The target is a DUF5071 domain-containing protein from an unclassified Bradyrhizobium.

Target sequence: MSERVTTKEQFFKLLLAAFPAQPEPARFFWREDRHDDDYEFRQDLLRLAGRQWTEIKIGDWTMVGRIGHTRELLEPATFLYYLPLLMLGAIDDPGYLDWALEAIVPLGRDRQPKSKWWMELLETISPDQIGILHDFLAFVRKNLLPVQETFVVTQEEVLTSEAEAFWDKLRASTTARTKR

Starting minibinder sequence: SYRALVRYIAALAEAGYSHDETFDRAEEFLYEYIRPVSPGSAMEREDRDDGSAVFYVYDPKRDRFRYIIVR

The two are predicted to dock like this:
């Protein structure tokens, strides 16, 4: 395994290459969002609009609500545009690590990408962006987990393992499909 | 801080304290060091069939539990 990320500054450069700050996304909210109950979340999410992901702190998003819910109020491409702020924010402040990890896995215990939103996200995300997710998870495992003990398992460790399994499984599935 | 509490729990578990003793000491740590700066913080516990325990730590500012599984 290659460890190409050892500092926050190195990671930021990789993020800029894989997640350009411009152009900003053309469409903000998910076109199939039909839940009137989410009106206030959508209004609060507009605090992100018109700002580059490089100008936003992870706390600005977490104040809106749970990232696992609020991410899917955005178009998948718009979520991907803002995604690097979550990874960078967790590196800058590991108190947000669980939020960043939850943002990159499907909801539910089985972690299955069942919704149209997830299908479109997986069609939209690039190989370079997936590579950054792997780099992030490697950095987390080496540097950001609270403990490395065999007698305890933190939520962050569980989420990291689930995220690793999810993104590795998709890579393996893509490889098998290509070989056909 | 939360991370300091997690490290304390891990150290107690490694030292061989029971789940009961580990939880009591962790809750004491939370009351002494966390509650003064985060009022409403609390701990809860769930025992699992495999003999492990799950310690939940409530963060009132984010209305959220975080968990630590103690084998």
């Amino acid at each position: 395994m290659s460890e190409r990320v050892t500092t926050k500054e190195q990671f930021f450069k990789l993020l800029l290459a894989a997640f350009p700050a411009q152009p900003e996304p053309a469409r903000f909210f998910w076109r199939e969002d039909r839940h009137d109950d989410d009106y206030e979340f959508r209004q609060d999410l507009l605090r992100l609009a018109g700002r580059q992901w490089t100008e936003i702190k992870i706390g600005d998003w977490t104040m809106v609500g749970r990232i696992g819910h609020t991410r899917e109020l955005l178009e998948p491409a718009t979520f991907l545009y803002y995604l690097p702020l979550l990874m960078l924010g967790a590196i800058d402040d590991p108190g947000y690590l669980d939020w960043a990890l939850e943002a990159i896995v499907p909801l539910g215990r089985d972690r299955q990408p069942k919704s149209k939103w997830w299908m479109e996200l997986l069609e939209t995300i690039s190989p370079d962006q997936i590579g950054i997710l792997h780099d992030f998870l490697a950095f987390v495992r080496k540097n950001l987990l609270p403990v490395q003990e065999t007698f305890v398992v933190t939520q962050e460790e569980v989420l990291t393992s689930e995220a690793e399994a999810f993104w590795d499984k998709l890579r393996a599935s893509t490889t098998a499909r290509t070989k056909r | 801080s939360y991370r300091a509490l997690v490290r304390y729990i891990a150290a107690l578990a490694e030292a061989g304290y029971s789940h009961d003793e580990t939880f009591d000491r962790a809750e004491e740590f939370l009351y002494e060091y966390i509650r003064p700066v985060s009022p409403g913080s609390a701990m809860e516990r769930e025992d699992r069939d495999d003999g492990s325990a799950v310690f939940y730590v409530y963060d009132p500012k984010r209305d959220r539990f975080r968990y630590i599984i103690v084998r």

All structures and effects on binding here are computational predictions, not measurements.

With leucine in place of the binder's Arg7 and glutamate in place of its Arg71, does it become less sticky toward the target? No, it is predicted to be about equally sticky. The arginines' hydrogen bonds to the backbone of target Pro146 and Thr150 disappear, but Glu71 keeps the backbone pairing and packing with target Phe151. Binder Lys61 also gains a salt bridge to target Asp93, which may offset the losses. The starting design remains the template, the best design so far.

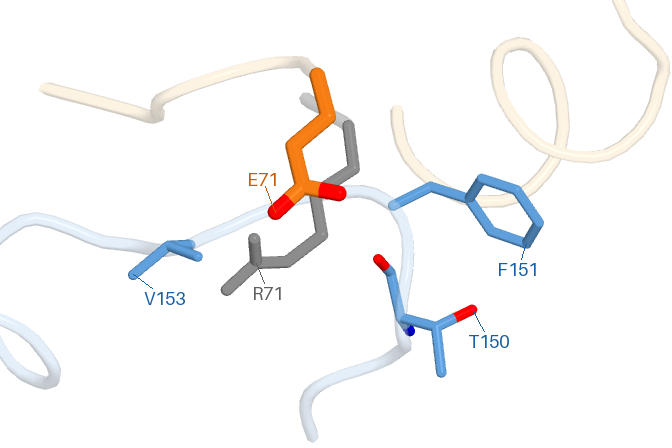
Glutamate in place of binder Arg71 near target Thr150, Phe151 and Val153, with the old side chain gray, the new one orange and target residues blue. Each close-up shows one of several predicted models, with close polar atoms joined by dashes; the text goes by what most predictions agree on, which may be fewer bonds.

Suppose someone claims that lysine in place of binder Arg3, with phenylalanine in place of Tyr67, makes a better binder. Do you agree? The prediction disagrees: this mutant binds worse. Lys3, in the first helix, still rests on target Pro146 but lacks arginine's hydrogen bond to the Leu144 backbone. Phe67, in the third strand, stays paired with target Gln155 but loses another hydrogen bond to it and the packing against Val158. Either substitution could be responsible.

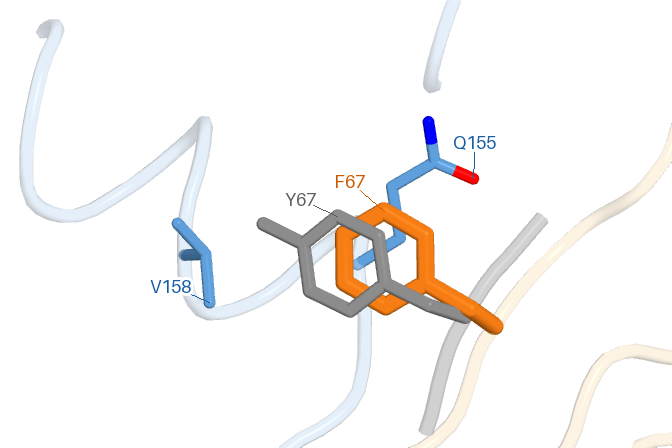
Phenylalanine in place of binder Tyr67, with target Gln155 and Val158.

Is leucine in place of binder Val70 better, worse or equivalent? Worse, by prediction. Valine sits against target Val152, whereas leucine only grazes it and Phe151. A compact, beta-branched side chain probably suits this strand position better than a longer one.

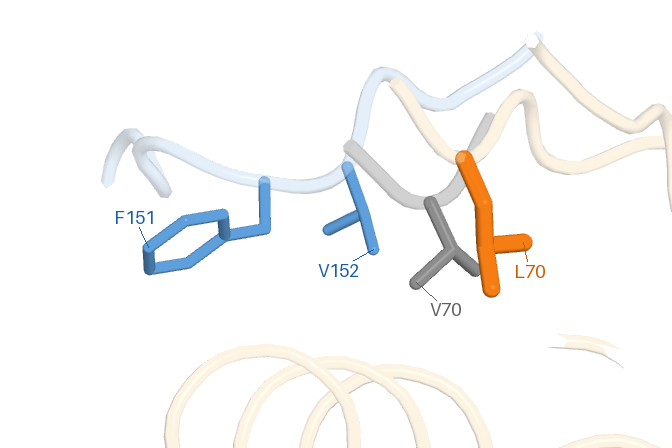
Leucine in place of binder Val70, with target Phe151 and Val152.

Will the target be held less tightly with phenylalanine in place of binder Tyr67 and histidine in place of Ile69? Yes, the modelled grip is weaker. His69 preserves the backbone pairing and packing with target Val153, while Phe67 again gives up a hydrogen bond to target Gln155 and contact with Val158. That casts suspicion on Phe67, although the lost bond came from the binder's backbone, not the tyrosine hydroxyl.

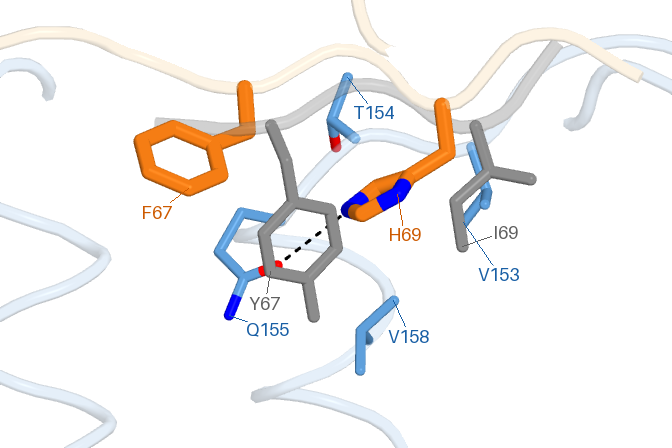
Phenylalanine and histidine in place of binder Tyr67 and Ile69, with target Val153, Thr154, Gln155 and Val158.

What do threonine in place of binder Tyr2 and valine in place of Ala10 do to binding? They are predicted to weaken it greatly, leaving no reliable bound arrangement. In the template, Tyr2 only brushes target Glu156, and Ala10 lies against target Val152. Valine might crowd that spot or unsettle the helix, but its effect cannot be separated from threonine's.

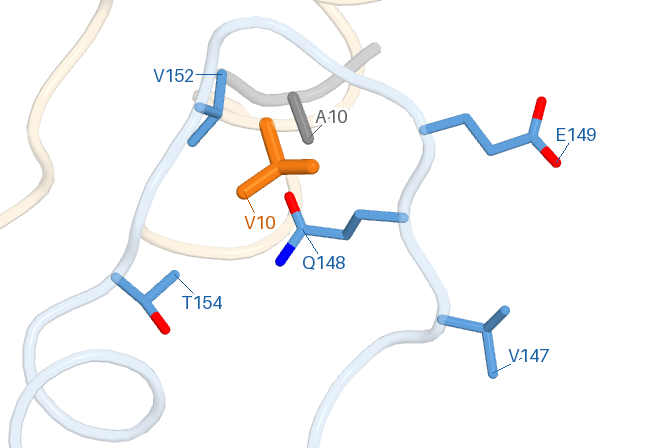
Valine in place of binder Ala10, with target Val147, Gln148, Glu149, Val152 and Thr154.

Does tyrosine in place of binder Arg62 make the binder less sticky? No, it is predicted to become stickier. Arginine at this loop position hydrogen-bonds to the backbone of target Gly95. Tyrosine instead bonds to target Asp93 and lies against Asp93, Gly95 and Tyr96. A broad ring with a polar tip seems well matched to this target loop. This mutant becomes the template.

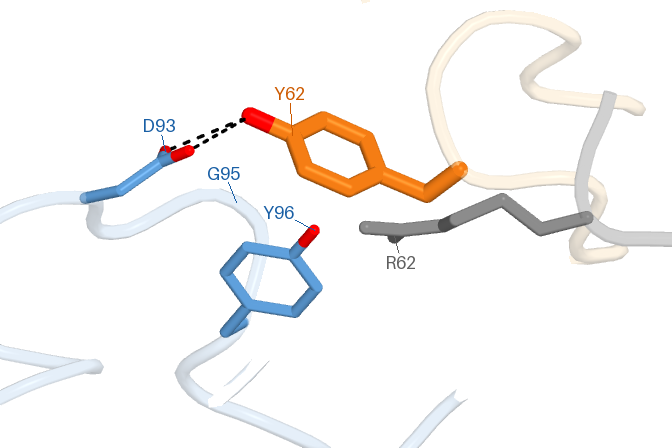
Tyrosine in place of binder Arg62, with target Asp93, Gly95 and Tyr96 and the old binder laid onto the new pose.

Would you agree that leucine in place of binder Tyr67, with isoleucine in place of Arg71, improves on the template? The prediction disagrees: binding is far worse, and the binder cannot be placed with confidence. The original residues pair through their backbones with target Gln155 and Phe151, at opposite ends of the strand contact. Changing both may loosen that pairing, though no dependable structure shows it.

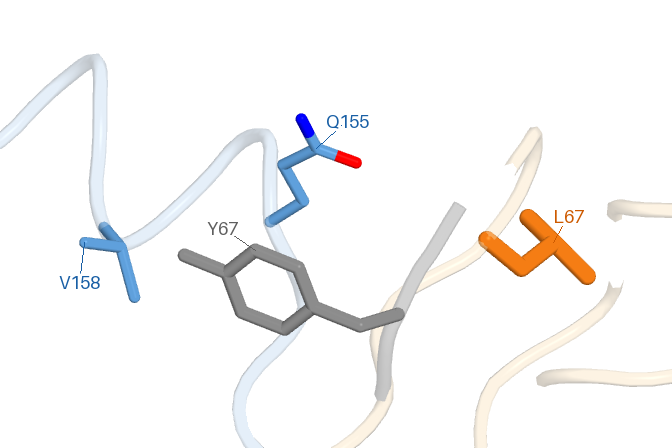
Leucine in place of binder Tyr67, laid onto the earlier design's pose beside target Gln155 and Val158.

How would you rate methionine in place of binder Ala10 with isoleucine in place of Ala13: better, worse or equivalent? Worse, as computed. Met10 reaches beyond target Val152 to Pro146 and Glu149, and Ile13 packs against Phe151 and Val152, which alanine hardly reaches. Yet binder Glu14 loses target Phe151, binder Ile68 loses target Val152, and binder Arg66 loses its bond to target Gly95. The added bulk may push neighboring contacts apart.

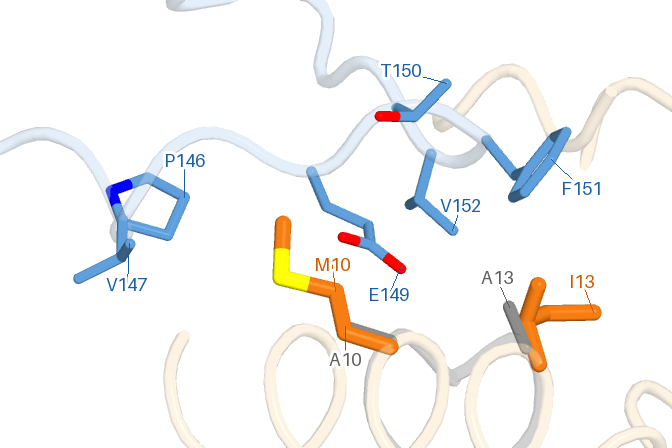
Methionine and isoleucine in place of binder Ala10 and Ala13, with target Pro146, Val147 and Glu149 through Val152.

Is the target bound less tightly with leucine in place of binder Ala13 and lysine in place of Tyr62? Yes, much less tightly in the prediction. Leu13 gains packing on target Phe151. Lys62 still touches target Gly95 and Tyr96 but loses Asp93, and binder Arg66 no longer bonds to target Gly95. Removing the tyrosine plausibly hurts, and bulk at position 13 may add to the cost.

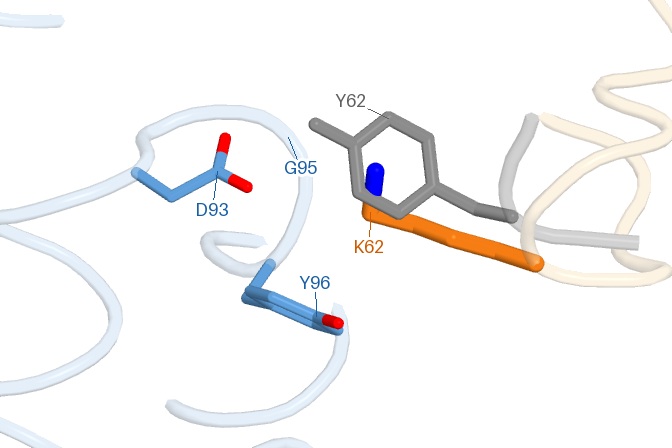
Lysine in place of binder Tyr62, with target Asp93, Gly95 and Tyr96.

What does histidine in place of binder Arg66 do to binding? Nothing notable; predicted binding holds steady. This strand arginine forms salt bridges with target Asp98 and Glu156 and bonds to the Gly95 backbone. Histidine offers only a hydrogen bond to Asp98, so the salt bridges appear dispensable. The template keeps arginine.

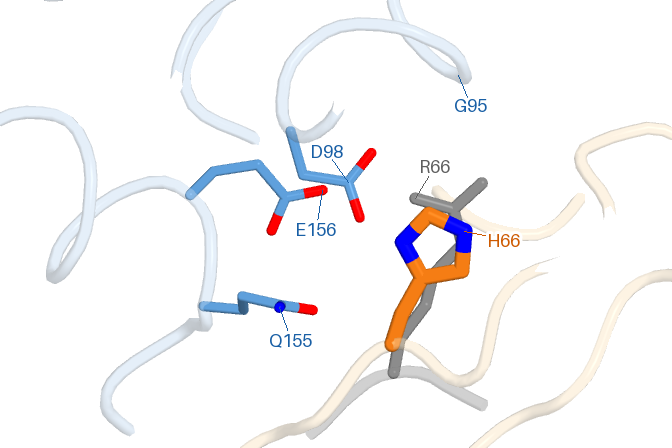
Histidine in place of binder Arg66, with target Gly95, Asp98, Gln155 and Glu156.

With arginine in place of binder Asp24 and glutamine in place of Arg45, does stickiness fall? No, it is expected to stay about the same. These positions, in the second helix and first strand, make no lasting contact with the target before or after, which probably explains why their charges matter little. Neither substitution is kept.

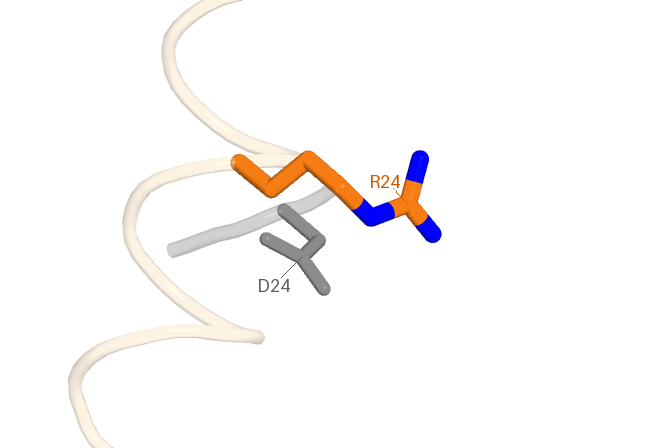
Arginine in place of binder Asp24, with no target residue close enough to be drawn.

Someone claims that glutamate in place of binder Ile69, with serine in place of Arg71, binds better. Is that so? Not by prediction; it binds worse. Backbone pairing with target Val153 and Phe151 survives, and Ser71 adds a hydrogen bond to the Phe151 backbone, so the contacts do not explain the decline. Glutamate may be a poor neighbor for the nonpolar Val153.

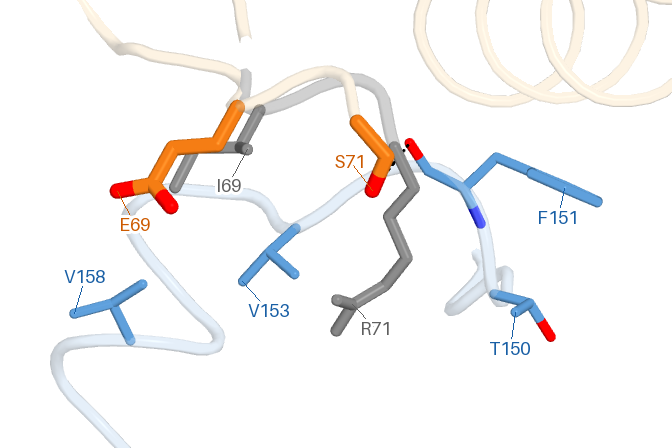
Glutamate and serine in place of binder Ile69 and Arg71, with target Thr150, Phe151, Val153 and Val158.

Do aspartate in place of binder Ile9 and phenylalanine in place of Tyr67 give a better, worse or equivalent binder? A far worse one is predicted, with no trustworthy docking. Ile9 only skims target Val152, so a charge there may chiefly disturb the binder's own helix packing. The Tyr67 contacts with target Gln155 may also suffer, as in the earlier phenylalanine mutants.

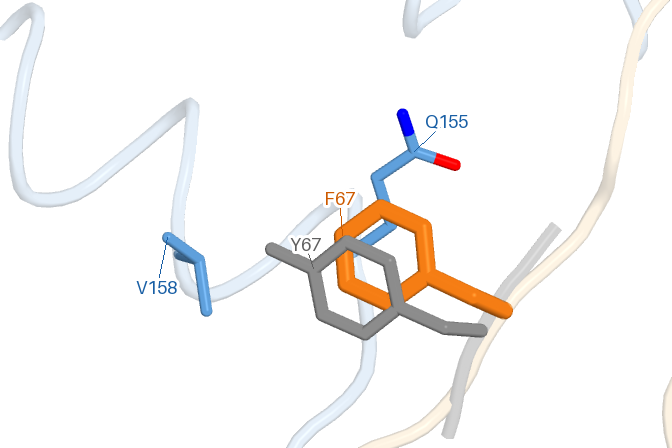
Phenylalanine in place of binder Tyr67, with target Gln155 and Val158.

Will arginine in place of binder Glu14 and lysine in place of Arg66 loosen the hold on the target? No, the computed hold is tighter. Arg14 keeps the packing on target Phe151 and forms a salt bridge with target Glu149, where glutamate offered a like charge. Lys66 retains arginine's bonds to target Gly95, Asp98 and Glu156 and adds packing on Asp98. The charge reversal is an attractive explanation, but neither substitution is tested alone. Both enter the template.

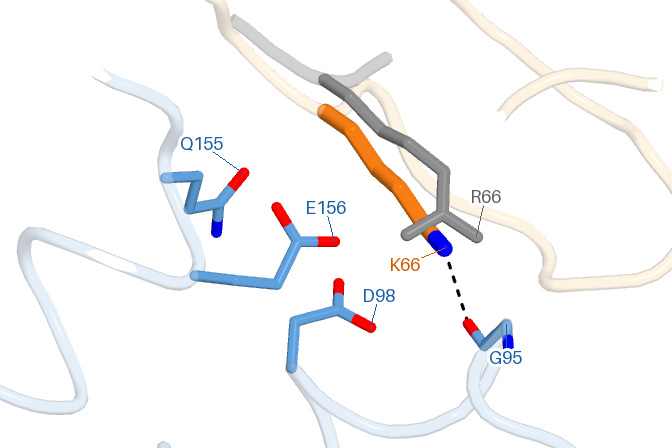
Lysine in place of binder Arg66, with target Gly95, Asp98, Gln155 and Glu156.

What happens to binding with asparagine in place of both binder Arg64 and Lys66? Predicted binding holds about steady. Their salt bridges to target Asp98, Glu102 and Glu156 vanish, as does packing on target Trp99. Instead, Asn64 hydrogen-bonds to target Asp98, Asn66 leans on target Gln155, and the backbone of binder Asp63 bonds to the target's Arg66. Neutral polar contacts apparently suffice, and the template is unchanged.

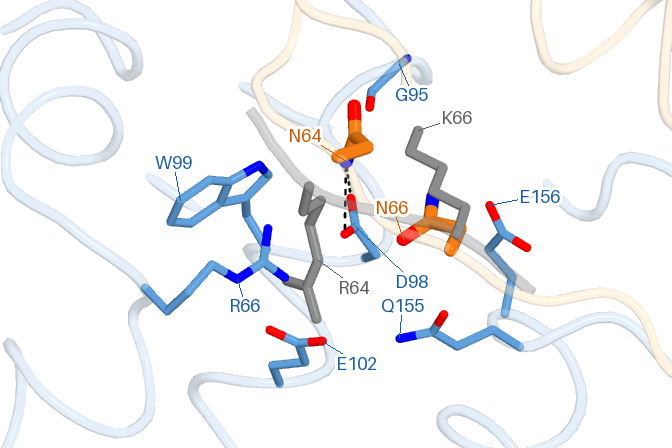
Asparagine in place of binder Arg64 and Lys66, with target Arg66, Gly95, Asp98, Trp99, Glu102, Gln155 and Glu156.

Is the binder less sticky with leucine in place of its Tyr62 and glutamate in place of its Lys66? Yes, it is predicted to be much less sticky. Leu62 touches target Trp99 but abandons Asp93, Gly95 and Tyr96. Glu66 puts negative charge beside target Asp98 and Glu156, turning attraction into likely repulsion. Both substitutions could contribute.

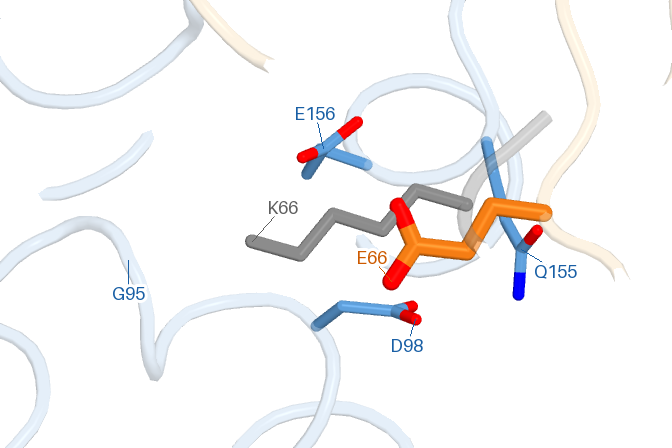
Glutamate in place of binder Lys66, with target Gly95, Asp98, Gln155 and Glu156.

Would you accept the claim that asparagine in place of binder Asp63, with valine in place of Phe65, makes a better binder? The prediction agrees: it binds better. Asp63 has no persistent target contact, whereas Asn63 bonds to the backbone of target Thr62 and packs against target Met63. Val65, like phenylalanine, scarcely reaches target Gln155. Binder Lys61 gains a backbone hydrogen bond to target Tyr96, though binder Lys66 loses its bridge to target Glu156. The loop may be better seated, but the credit belongs to the pair, and both are kept.

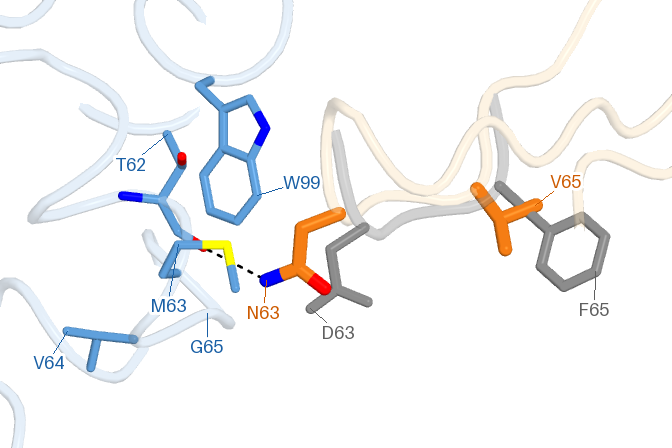
Asparagine and valine in place of binder Asp63 and Phe65, with target Thr62, Met63, Val64, Gly65 and Trp99.

This mutant is the best overall, with a confidently modelled interface and far better predicted binding than the start. It carries the substitutions Arg14, Tyr62, Asn63, Val65 and Lys66.

Final minibinder sequence: SYRALVRYIAALARAGYSHDETFDRAEEFLYEYIRPVSPGSAMEREDRDDGSAVFYVYDPKYNRVKYIIVR

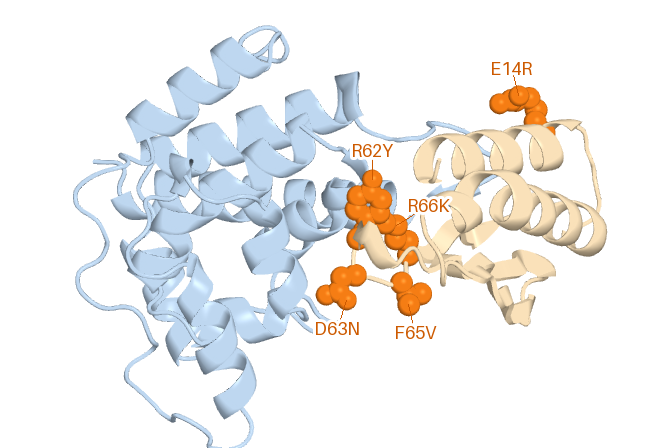
The final complex, with the target pale blue, the binder pale orange and side chains that differ from the start as orange spheres.

The predictions favor a binder whose residues 67, 69 and 71 pair through the backbone with target Gln155, Val153 and Phe151. They favor keeping Tyr67, Ile68, Ile69 and Val70. Leucine at 70 fares worse alone, and so does every mutant lacking Tyr67, though always with a second substitution.

Along the first helix, the favored design sets binder Arg3, Val6 and Arg7 against target Leu144, Pro146 and Val147, and a positive Arg14 beside target Glu149. Small alanines at binder positions 10 and 13 suit the surface around target Val152, and the predictions discourage adding bulk there or charge at position 9.

In the binder's loop, the clearest predicted gain is an aromatic, hydrogen-bonding Tyr62 against target Asp93, Gly95 and Tyr96. A neutral Asn63, accompanied by Val65, extends the contact to target Thr62 and Met63. Binder positions 64 and 66 face the acidic patch around target Asp98, where the predictions accept positive or neutral polar side chains and argue against a negative one at 66.